The site on the Roadblock/LAMTOR2 domain-containing protein from Myxococcota posed a problem of mixed chemistry. Nonpolar side chains on a helix lay among acidic and basic residues, beside a strand with backbone groups available for hydrogen bonding. A binder had to cover the oily surface without stripping water from polar groups that it could not supply with new partners.

Target sequence: MALSAAADGSELDVVLIADDYGMLVASSCTDLDLEMLAAITPIVSRGRAKATIKRNGEHRDLSVKSIKVLGETLHIAALGGQPSTRALGVMRSVTAARRILG

Starting minibinder, 90 residues: GPAAQARMKKLLKEMAKLIKQFEAIVKDPGAKKEKKALKKKINAIAKELIAIYAREKLGLDVTFNQDPNAKDDEMTLQDVLIILNVLLRQ

Predicted starting complex, target first:
């Protein structure tokens, strides 16, 4: 619910939360296959991979922010949108995750 | 595309072969260099599989750090197994 609002407000393709094992914890509503995105999220978070998508002639990146909640590392990932709005969407999602999970 | 599917099929066959080789020596303390070499090969194939799958299924260009001096450039074996699980369920 909160993740879908963050994705819609920032015009993102998806926002998701993955744990450090690449398991999907939560996501916005989407038709995208999230299993691979969740699996690569920790790898992207550690700086070992960079993901870019091209839609409608525009480059859209996967942005990842890691947080700690109750001793567990969670990765909040956002795909699509413009760079500034994607960064804002990630930060809104961090705020939501800390409120709900922590 | 058909070429990407053929490449993934070849890479998955090679990955299975490498994992079998790794399993055969995993408990041998004298095989440290061979285990390291196998892990590197497994990592390289996993990176290519991720890149192909992401592009074909998600329209996503995934690139990996190619700097040989970079530390922690490698995926863990757990990372690789999670990736393979996703690929094999497709």
């Amino acid at each position: 619910m909160a993740l879908s609002a963050a994705a819609d407000g920032s015009e993102l393709d998806v926002v998701l939360i993955a744990d450090d094992y690449g398991m999907l914890v939560a996501s916005s509503c989407t038709d995208l296959d999230l299993e691979m995105l969740a699996a690569i999220t920790p790898i992207v978070s550690r700086g070992r991979a960079k993901a870019t998508i091209k839609r409608n002639g525009e480059h859209r990146d996967l942005s990842v922010k890691s947080i700690k909640v109750l001793g567990e590392t969670l990765h909040i990932a956002a795909l699509g949108g413009q760079p500034s709005t994607r960064a804002l969407g990630v930060m809104r999602s961090v705020t939501a995750a800390r409120r709900i999970l922590g | 595309g058909p070429a990407a599917q053929a490449r993934m099929k070849k890479l998955l066959k090679e990955m299975a072969k490498l994992i079998k080789q790794f399993e055969a020596i995993v408990k041998d303390p004298g095989a440290k260099k061979e285990k390291k070499a196998l892990k590197k090969k497994i990592n390289a194939i996993a990176k290519e599989l991720i890149a192909i799958y992401a592009r074909e299924k998600l329209g996503l260009d995934v690139t990996f750090n190619q700097d040989p001096n970079a530390k922690d450039d490698e995926m863990t074996l757990q990372d690789v197994l999670i990736i393979l699980n996703v690929l094999l369920r497709q």

Each variant was made from the best design so far and compared with it. All structures and outcomes were computed predictions, and none was confirmed by experiment. Substitutions always refer to the binder.

## Variant 1: Y53F and V86Y

Predicted affinity fell when Y53F and V86Y were introduced together. Tyr53, in the binder's second helix, had formed a hydrogen bond with target Asp33 and rested against target Met36, while Val86, in the third helix, lay against target Glu35 and Met36. Phenylalanine lacks the hydroxyl for that bond, and tyrosine needs much more room than valine. Either change could have been responsible, and the variant could not be placed reliably on the target.

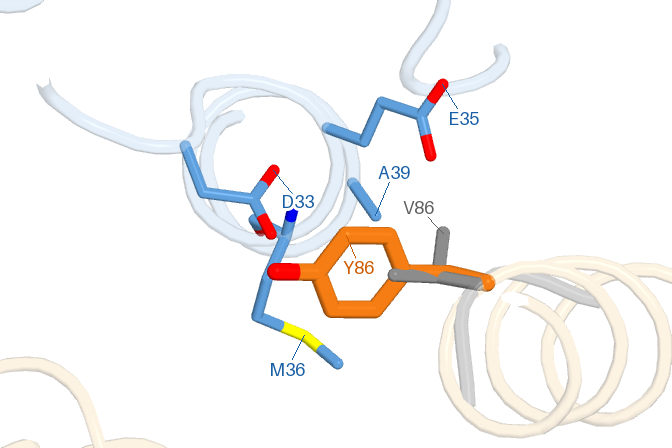
V86Y laid onto the earlier design's pose, with the old side chain gray, the new one orange, and target Asp33, Glu35, Met36 and Ala39 blue. These views use one predicted model apiece and draw its polar contacts as dashes; the text goes by what most predictions agree on, which may be fewer bonds.

## Variant 2: V86W

V86W was predicted to bind worse than the starting design. The compact valine beside target Glu35 and Met36 gave way to a broad, rigid indole, and no dependable binding geometry emerged. The ring was probably too large for a position so close to the target helix.

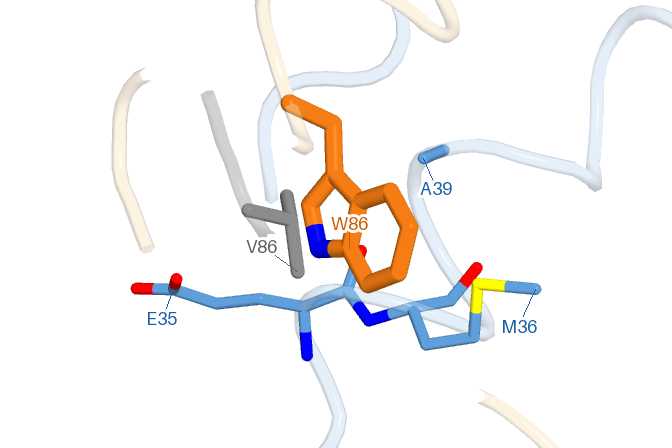
V86W beside target Glu35, Met36 and Ala39.

## Variant 3: M75R

With M75R, predicted affinity rose, and the substitution was carried forward. Met75, in the binder's third helix, had touched target Ile43. Arginine instead reached target Asp20, forming a salt bridge with its side chain and a hydrogen bond with its backbone. It also lay against target Arg46, where the nearby acid may have offset the repulsion between like charges.

Elsewhere, binder Phe64, Thr76 and Ile83 gained contacts with target Ile43, Arg48 and Ile40, respectively, while binder Gln78 left target Tyr21. The design thus appeared to gain a polar anchor without leaving target Ile43 uncovered.

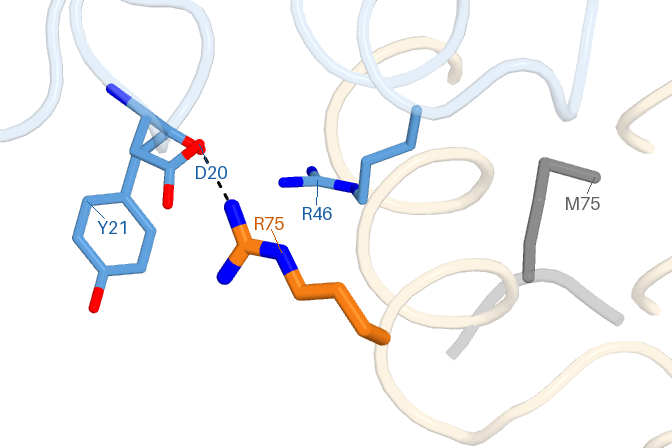
M75R near target Asp20, Tyr21 and Arg46, with the old binder laid onto the new pose.

## Variant 4: K71W and V86S

K71W with V86S made the design far less likely to bind, by the model. Binder Lys71 sat in a loop with no lasting target contact, whereas Val86 now met target Glu35, Met36 and Ala39. Serine would cover less of this patch and bring a hydroxyl against nonpolar atoms. That was a plausible cause, although the complex was too uncertain to inspect and the tryptophan may have contributed.

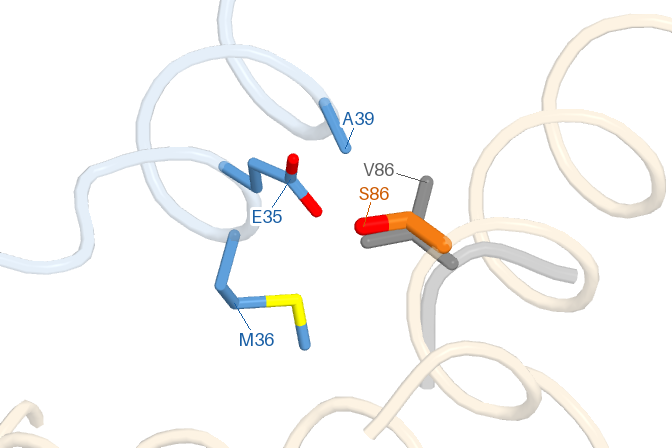
V86S facing target Glu35, Met36 and Ala39.

## Variant 5: I82V and I83L

The pair I82V and I83L was predicted to be harmful. In the binder's third helix, Ile82 had leaned on target Tyr21, and Ile83 on target Met36, Ala39 and Ile40. The first substitution removed a carbon and the second moved a branch point, leaving no well-defined complex. Since both preserved nonpolar character, shape seemed to matter at one or both positions.

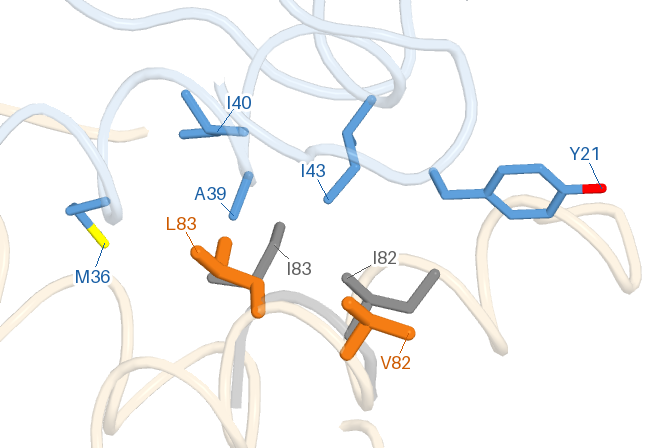
I83L and I82V among target Tyr21, Met36, Ala39, Ile40 and Ile43.

## Variant 6: I82M

I82M lowered predicted affinity. Where isoleucine had rested against target Tyr21, methionine only grazed it, and binder Val86 lost contact with target Met36. In this pose, the longer and more flexible side chain apparently found no additional surface to repay the loss of isoleucine's compact fit.

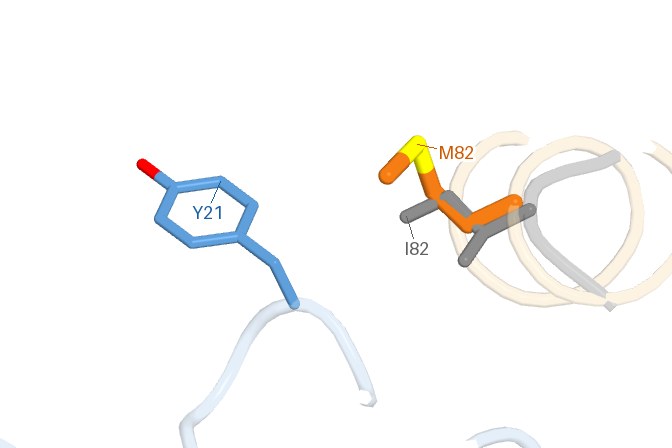
I82M next to target Tyr21.

## Variant 7: R75M and V86A

Combining R75M with V86A gave a design predicted to bind far worse. The reversion removed the charge that had paired with target Asp20, and alanine shortened the side chain facing target Glu35, Met36 and Ala39. No trustworthy pose remained. Methionine had already ranked below arginine at binder position 75, but this variant could not apportion the loss between its substitutions.

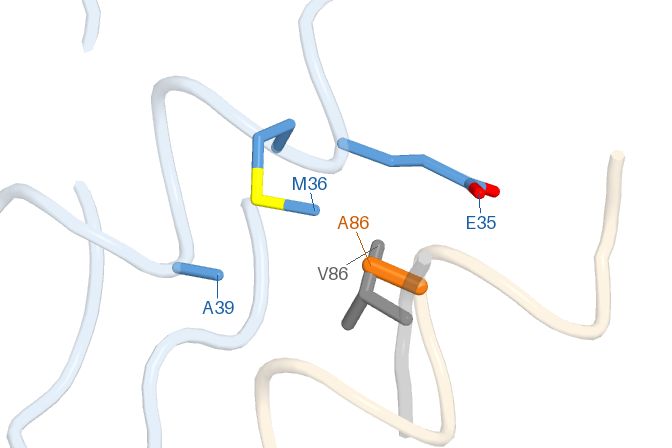
V86A with target Glu35, Met36 and Ala39.

## Variant 8: Y53K and I83Y

Predicted affinity dropped sharply with Y53K and I83Y. Both original residues had touched target Met36, and Ile83 also reached target Ala39 and Ile40. Lysine replaced an aromatic face with a flexible, charged chain, while tyrosine brought bulk and a hydroxyl to a nonpolar patch. Both could have disturbed the packing around that methionine, though the new contacts could not be established.

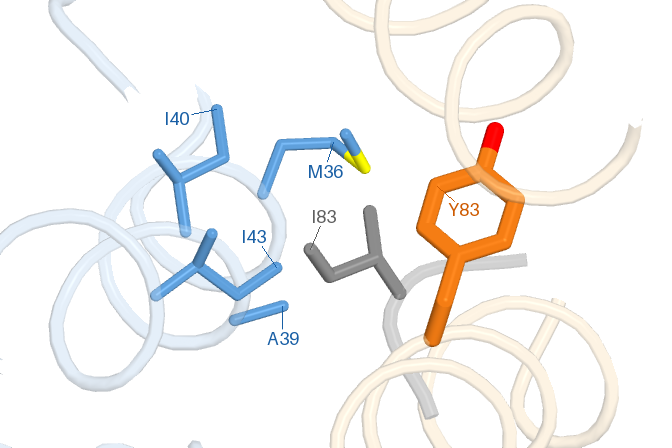
I83Y beside target Met36, Ala39, Ile40 and Ile43.

## Variant 9: V86A

V86A alone was predicted to be very harmful. Removing the two methyl groups facing target Glu35, Met36 and Ala39 was enough to leave the binder without a settled position, even with Arg75 retained. Taken with V86W, this suggested a narrow size requirement: alanine was too small to fill the space, and tryptophan too large to fit it.

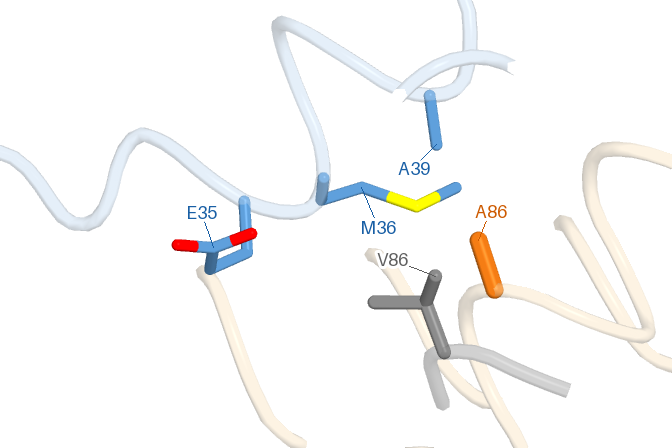
V86A opposite target Glu35, Met36 and Ala39.

## Variant 10: V86Y and Q90E

By the model, V86Y with Q90E was much less likely to bind. Gln90, at the binder's C terminus, had formed a hydrogen bond with target Glu35, and glutamate would set a negative charge beside that acid. Tyrosine again put a large ring where valine had fitted against the target helix. Repulsion and crowding were both reasonable explanations, with no reliable structure to separate them.

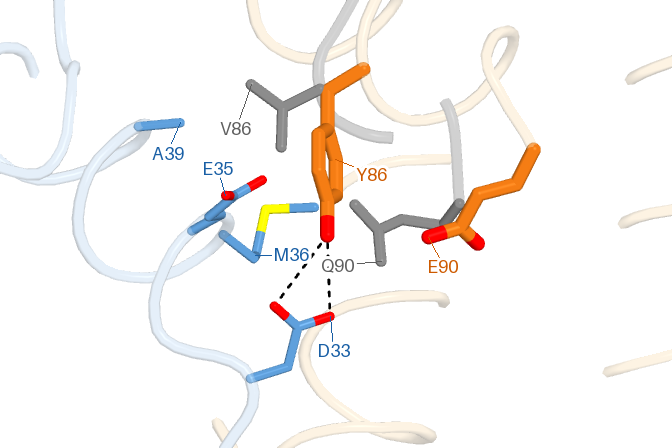
V86Y and Q90E near target Asp33, Glu35, Met36 and Ala39.

## Variant 11: L81K

L81K caused a large fall in predicted affinity. Leu81, in the binder's third helix, had no persistent contact with the target, and the variant's placement was uncertain, so contacts did not explain the result. Exchanging a nonpolar residue for a charged one might have altered the binder's own packing.

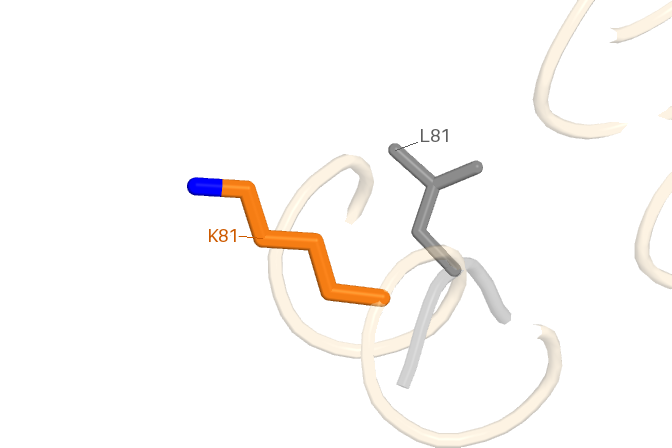
L81K, with no target residue close enough to be drawn.

## Variant 12: I82T and I83H

The variant carrying I82T and I83H was predicted to bind much worse. The two isoleucines had covered target Tyr21, Met36, Ala39 and Ile40, and their replacements yielded no convincing pose. Threonine kept a branched shape but added a hydroxyl, and histidine introduced a polar ring. Burying such groups without hydrogen-bond partners was a likely cost, though their separate effects were unknown.

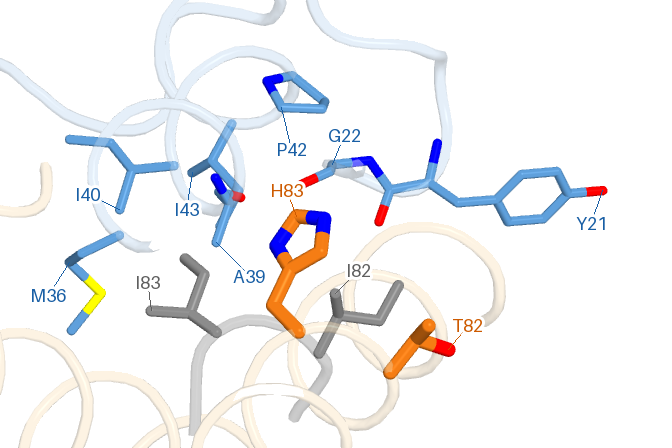
I83H and I82T among target residues including Tyr21, Met36, Ala39, Ile40 and Ile43.

## Variant 13: L58N and L81K

L58N with L81K produced a large rise in predicted affinity, and both substitutions entered the best design so far. Leu58, in the binder's second helix, had lain against target Asp33 and Met36. Asparagine contacted target Leu32 and Asp33 and formed a hydrogen bond with the Asp33 backbone, a role suited to a small amide beside a loop. Binder Lys81, like the leucine before it, made no sustained target contact.

The pose also shifted. Binder Asp61 exchanged its backbone partner, target Thr52, for target Lys54, moving the strand pairing along by two residues. Binder Leu60 left target Ala51 and Thr52 for Arg55, and binder Lys57 met target Asp33. Because L81K alone had been very harmful in the model, the reversal pointed to Asn58, perhaps through support for this new alignment. L58N was never tried alone, so whether Lys81 assisted or was merely tolerated remained open.

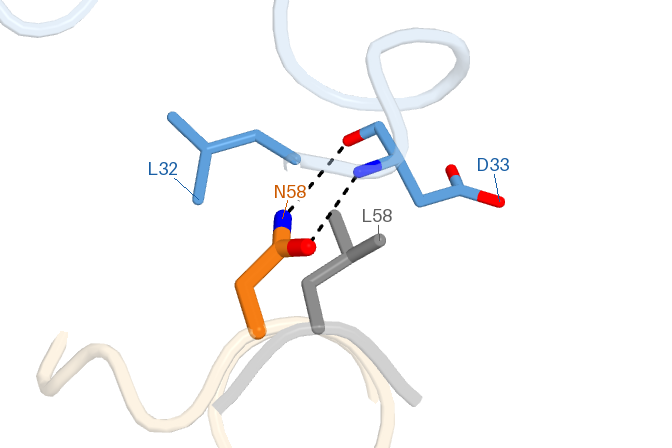
L58N beside target Leu32 and Asp33, with the old binder laid onto the new pose.

## Variant 14: T63F

T63F was predicted to be harmless but offered no clear gain, and threonine was retained. Both residues, in the binder's strand, made the same main-chain hydrogen bond with target Thr52. That bond used no side-chain atoms, which probably explained why so large a chemical change mattered so little.

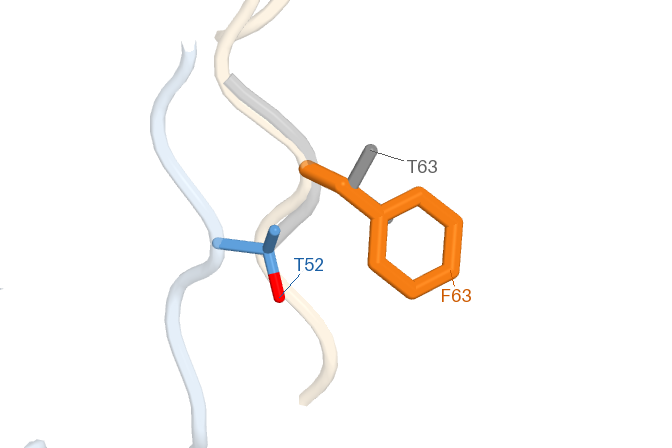
T63F across from target Thr52.

## Variant 15: I82M

I82M, now made in the shifted design, was predicted to bind better and was kept. Ile82 had contacted target Tyr21 and Ala39, whereas methionine spanned target Tyr21 and Ile43. Binder Gln78 also gained a hydrogen bond with the backbone of target Asp20, and binder Ile83 picked up target Met36. The same substitution had lowered predicted affinity in variant 6. The new pose had presumably brought more nonpolar surface within reach of a long, unbranched side chain.

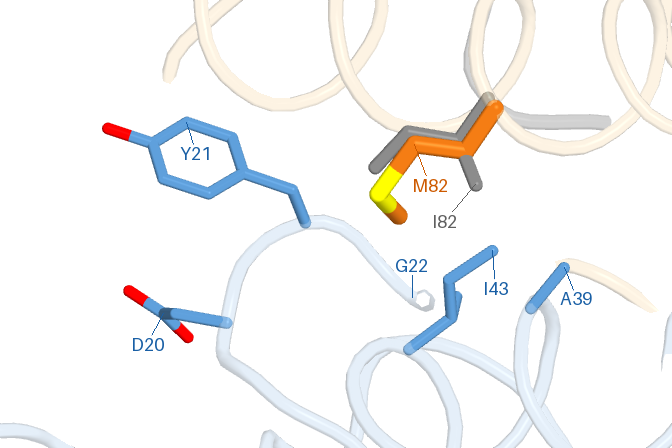
I82M with target Asp20, Tyr21, Gly22, Ala39 and Ile43.

## Variant 16: L60V and N65R

Predicted affinity fell steeply with L60V and N65R. Binder Leu60, in the loop before the strand, had rested on target Arg55, and binder Asn65 had paired through its backbone with target Lys50. Valine may have been too short to preserve the first contact. Arginine could in principle keep the backbone bond, but it added positive charge near an already basic stretch of the target. Neither idea could be checked in the poorly defined complex.

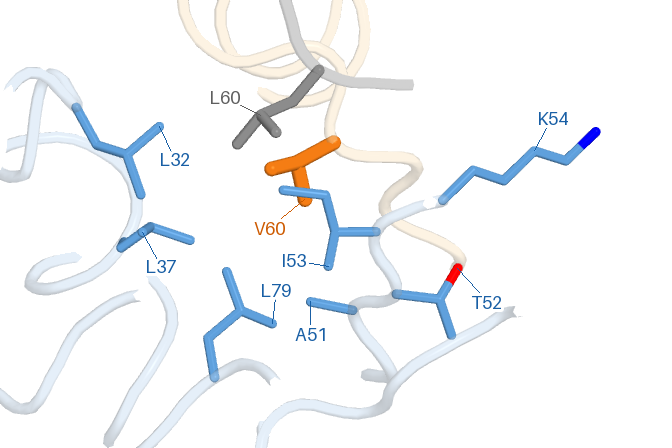
L60V near target residues including Leu32, Ala51, Thr52, Ile53 and Lys54.

## Variant 17: D72H and I83G

Together, D72H and I83G were predicted to be highly harmful. Binder Asp72 had bonded to target Arg48 through its loop backbone, and histidine removed a negative charge near that arginine. Glycine deleted the side chain that had covered target Met36 and Ile43, and it tends to destabilize helices. The loss of isoleucine offered the simpler explanation, but it was not isolated, and the binding geometry was unresolved.

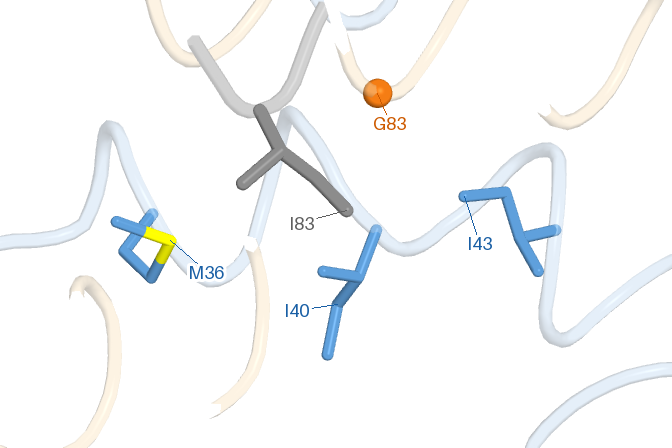
I83G facing target Met36, Ile40 and Ile43.

## Variant 18: Y53N

Y53N left the design far less likely to bind, according to the model. Tyrosine had both hydrogen-bonded to target Asp33 and covered target Met36, whereas the shorter asparagine lost the bond and scarcely reached the methionine. Binder Ile83 also parted from target Met36, and binder Gln78 lost its bond to target Asp20. A new salt bridge from binder Asp79 to target Arg46 and a hydrogen bond from binder Gln90 to target Glu35 did not compensate. Polarity alone seemed no substitute for tyrosine's reach and aromatic surface.

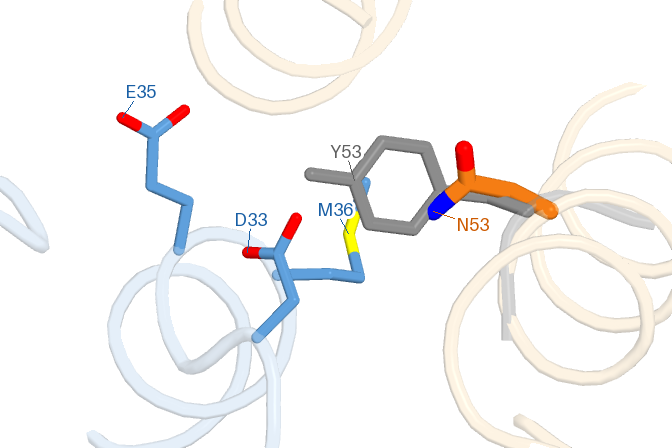
Y53N beside target Asp33, Glu35 and Met36.

## The resulting design and the preferences of the site

The best design overall was variant 15, which carried L58N, M75R, L81K and I82M. It was predicted to bind far better than the starting design, and its interface was modelled with confidence.

Final sequence: GPAAQARMKKLLKEMAKLIKQFEAIVKDPGAKKEKKALKKKINAIAKELIAIYAREKNGLDVTFNQDPNAKDDERTLQDVKMILNVLLRQ

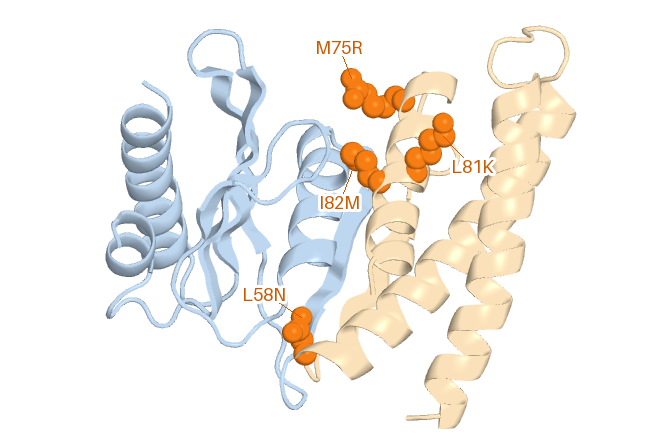
The whole final complex, with the target pale blue, the binder pale orange and the side chains that differ from the start as orange spheres.

The predictions favored a closely fitted nonpolar face against target Met36 and Ile43. On the binder, this meant a compact valine at position 86, isoleucine at 83 and, in the shifted pose only, methionine at 82, with Ile50, Phe64 and Leu87 supplying further contacts that were never varied. Beside this face, the model preferred residues that combined packing with a hydrogen bond to target Asp33: tyrosine at 53 and asparagine at 58, the latter tested only alongside Lys81.

Binder positions 61, 63 and 65 held the target strand through their backbones, and position 63 tolerated a much larger side chain. Arginine was favored over methionine at binder position 75, although in the final complex it lay against target Arg46 and Arg48 without its earlier salt bridge to Asp20. The final charge pairs joined binder Asp79 to target Arg48 and binder Arg89 to target Glu35.

The predictions argued most directly against shrinking or greatly enlarging binder Val86 and against replacing Tyr53 with a short polar residue. Paired substitutions suggested, less certainly, avoiding polar residues at binder positions 82 and 83, glycine at 83, and added charges at 65 or 90 that match those of the neighboring target surface.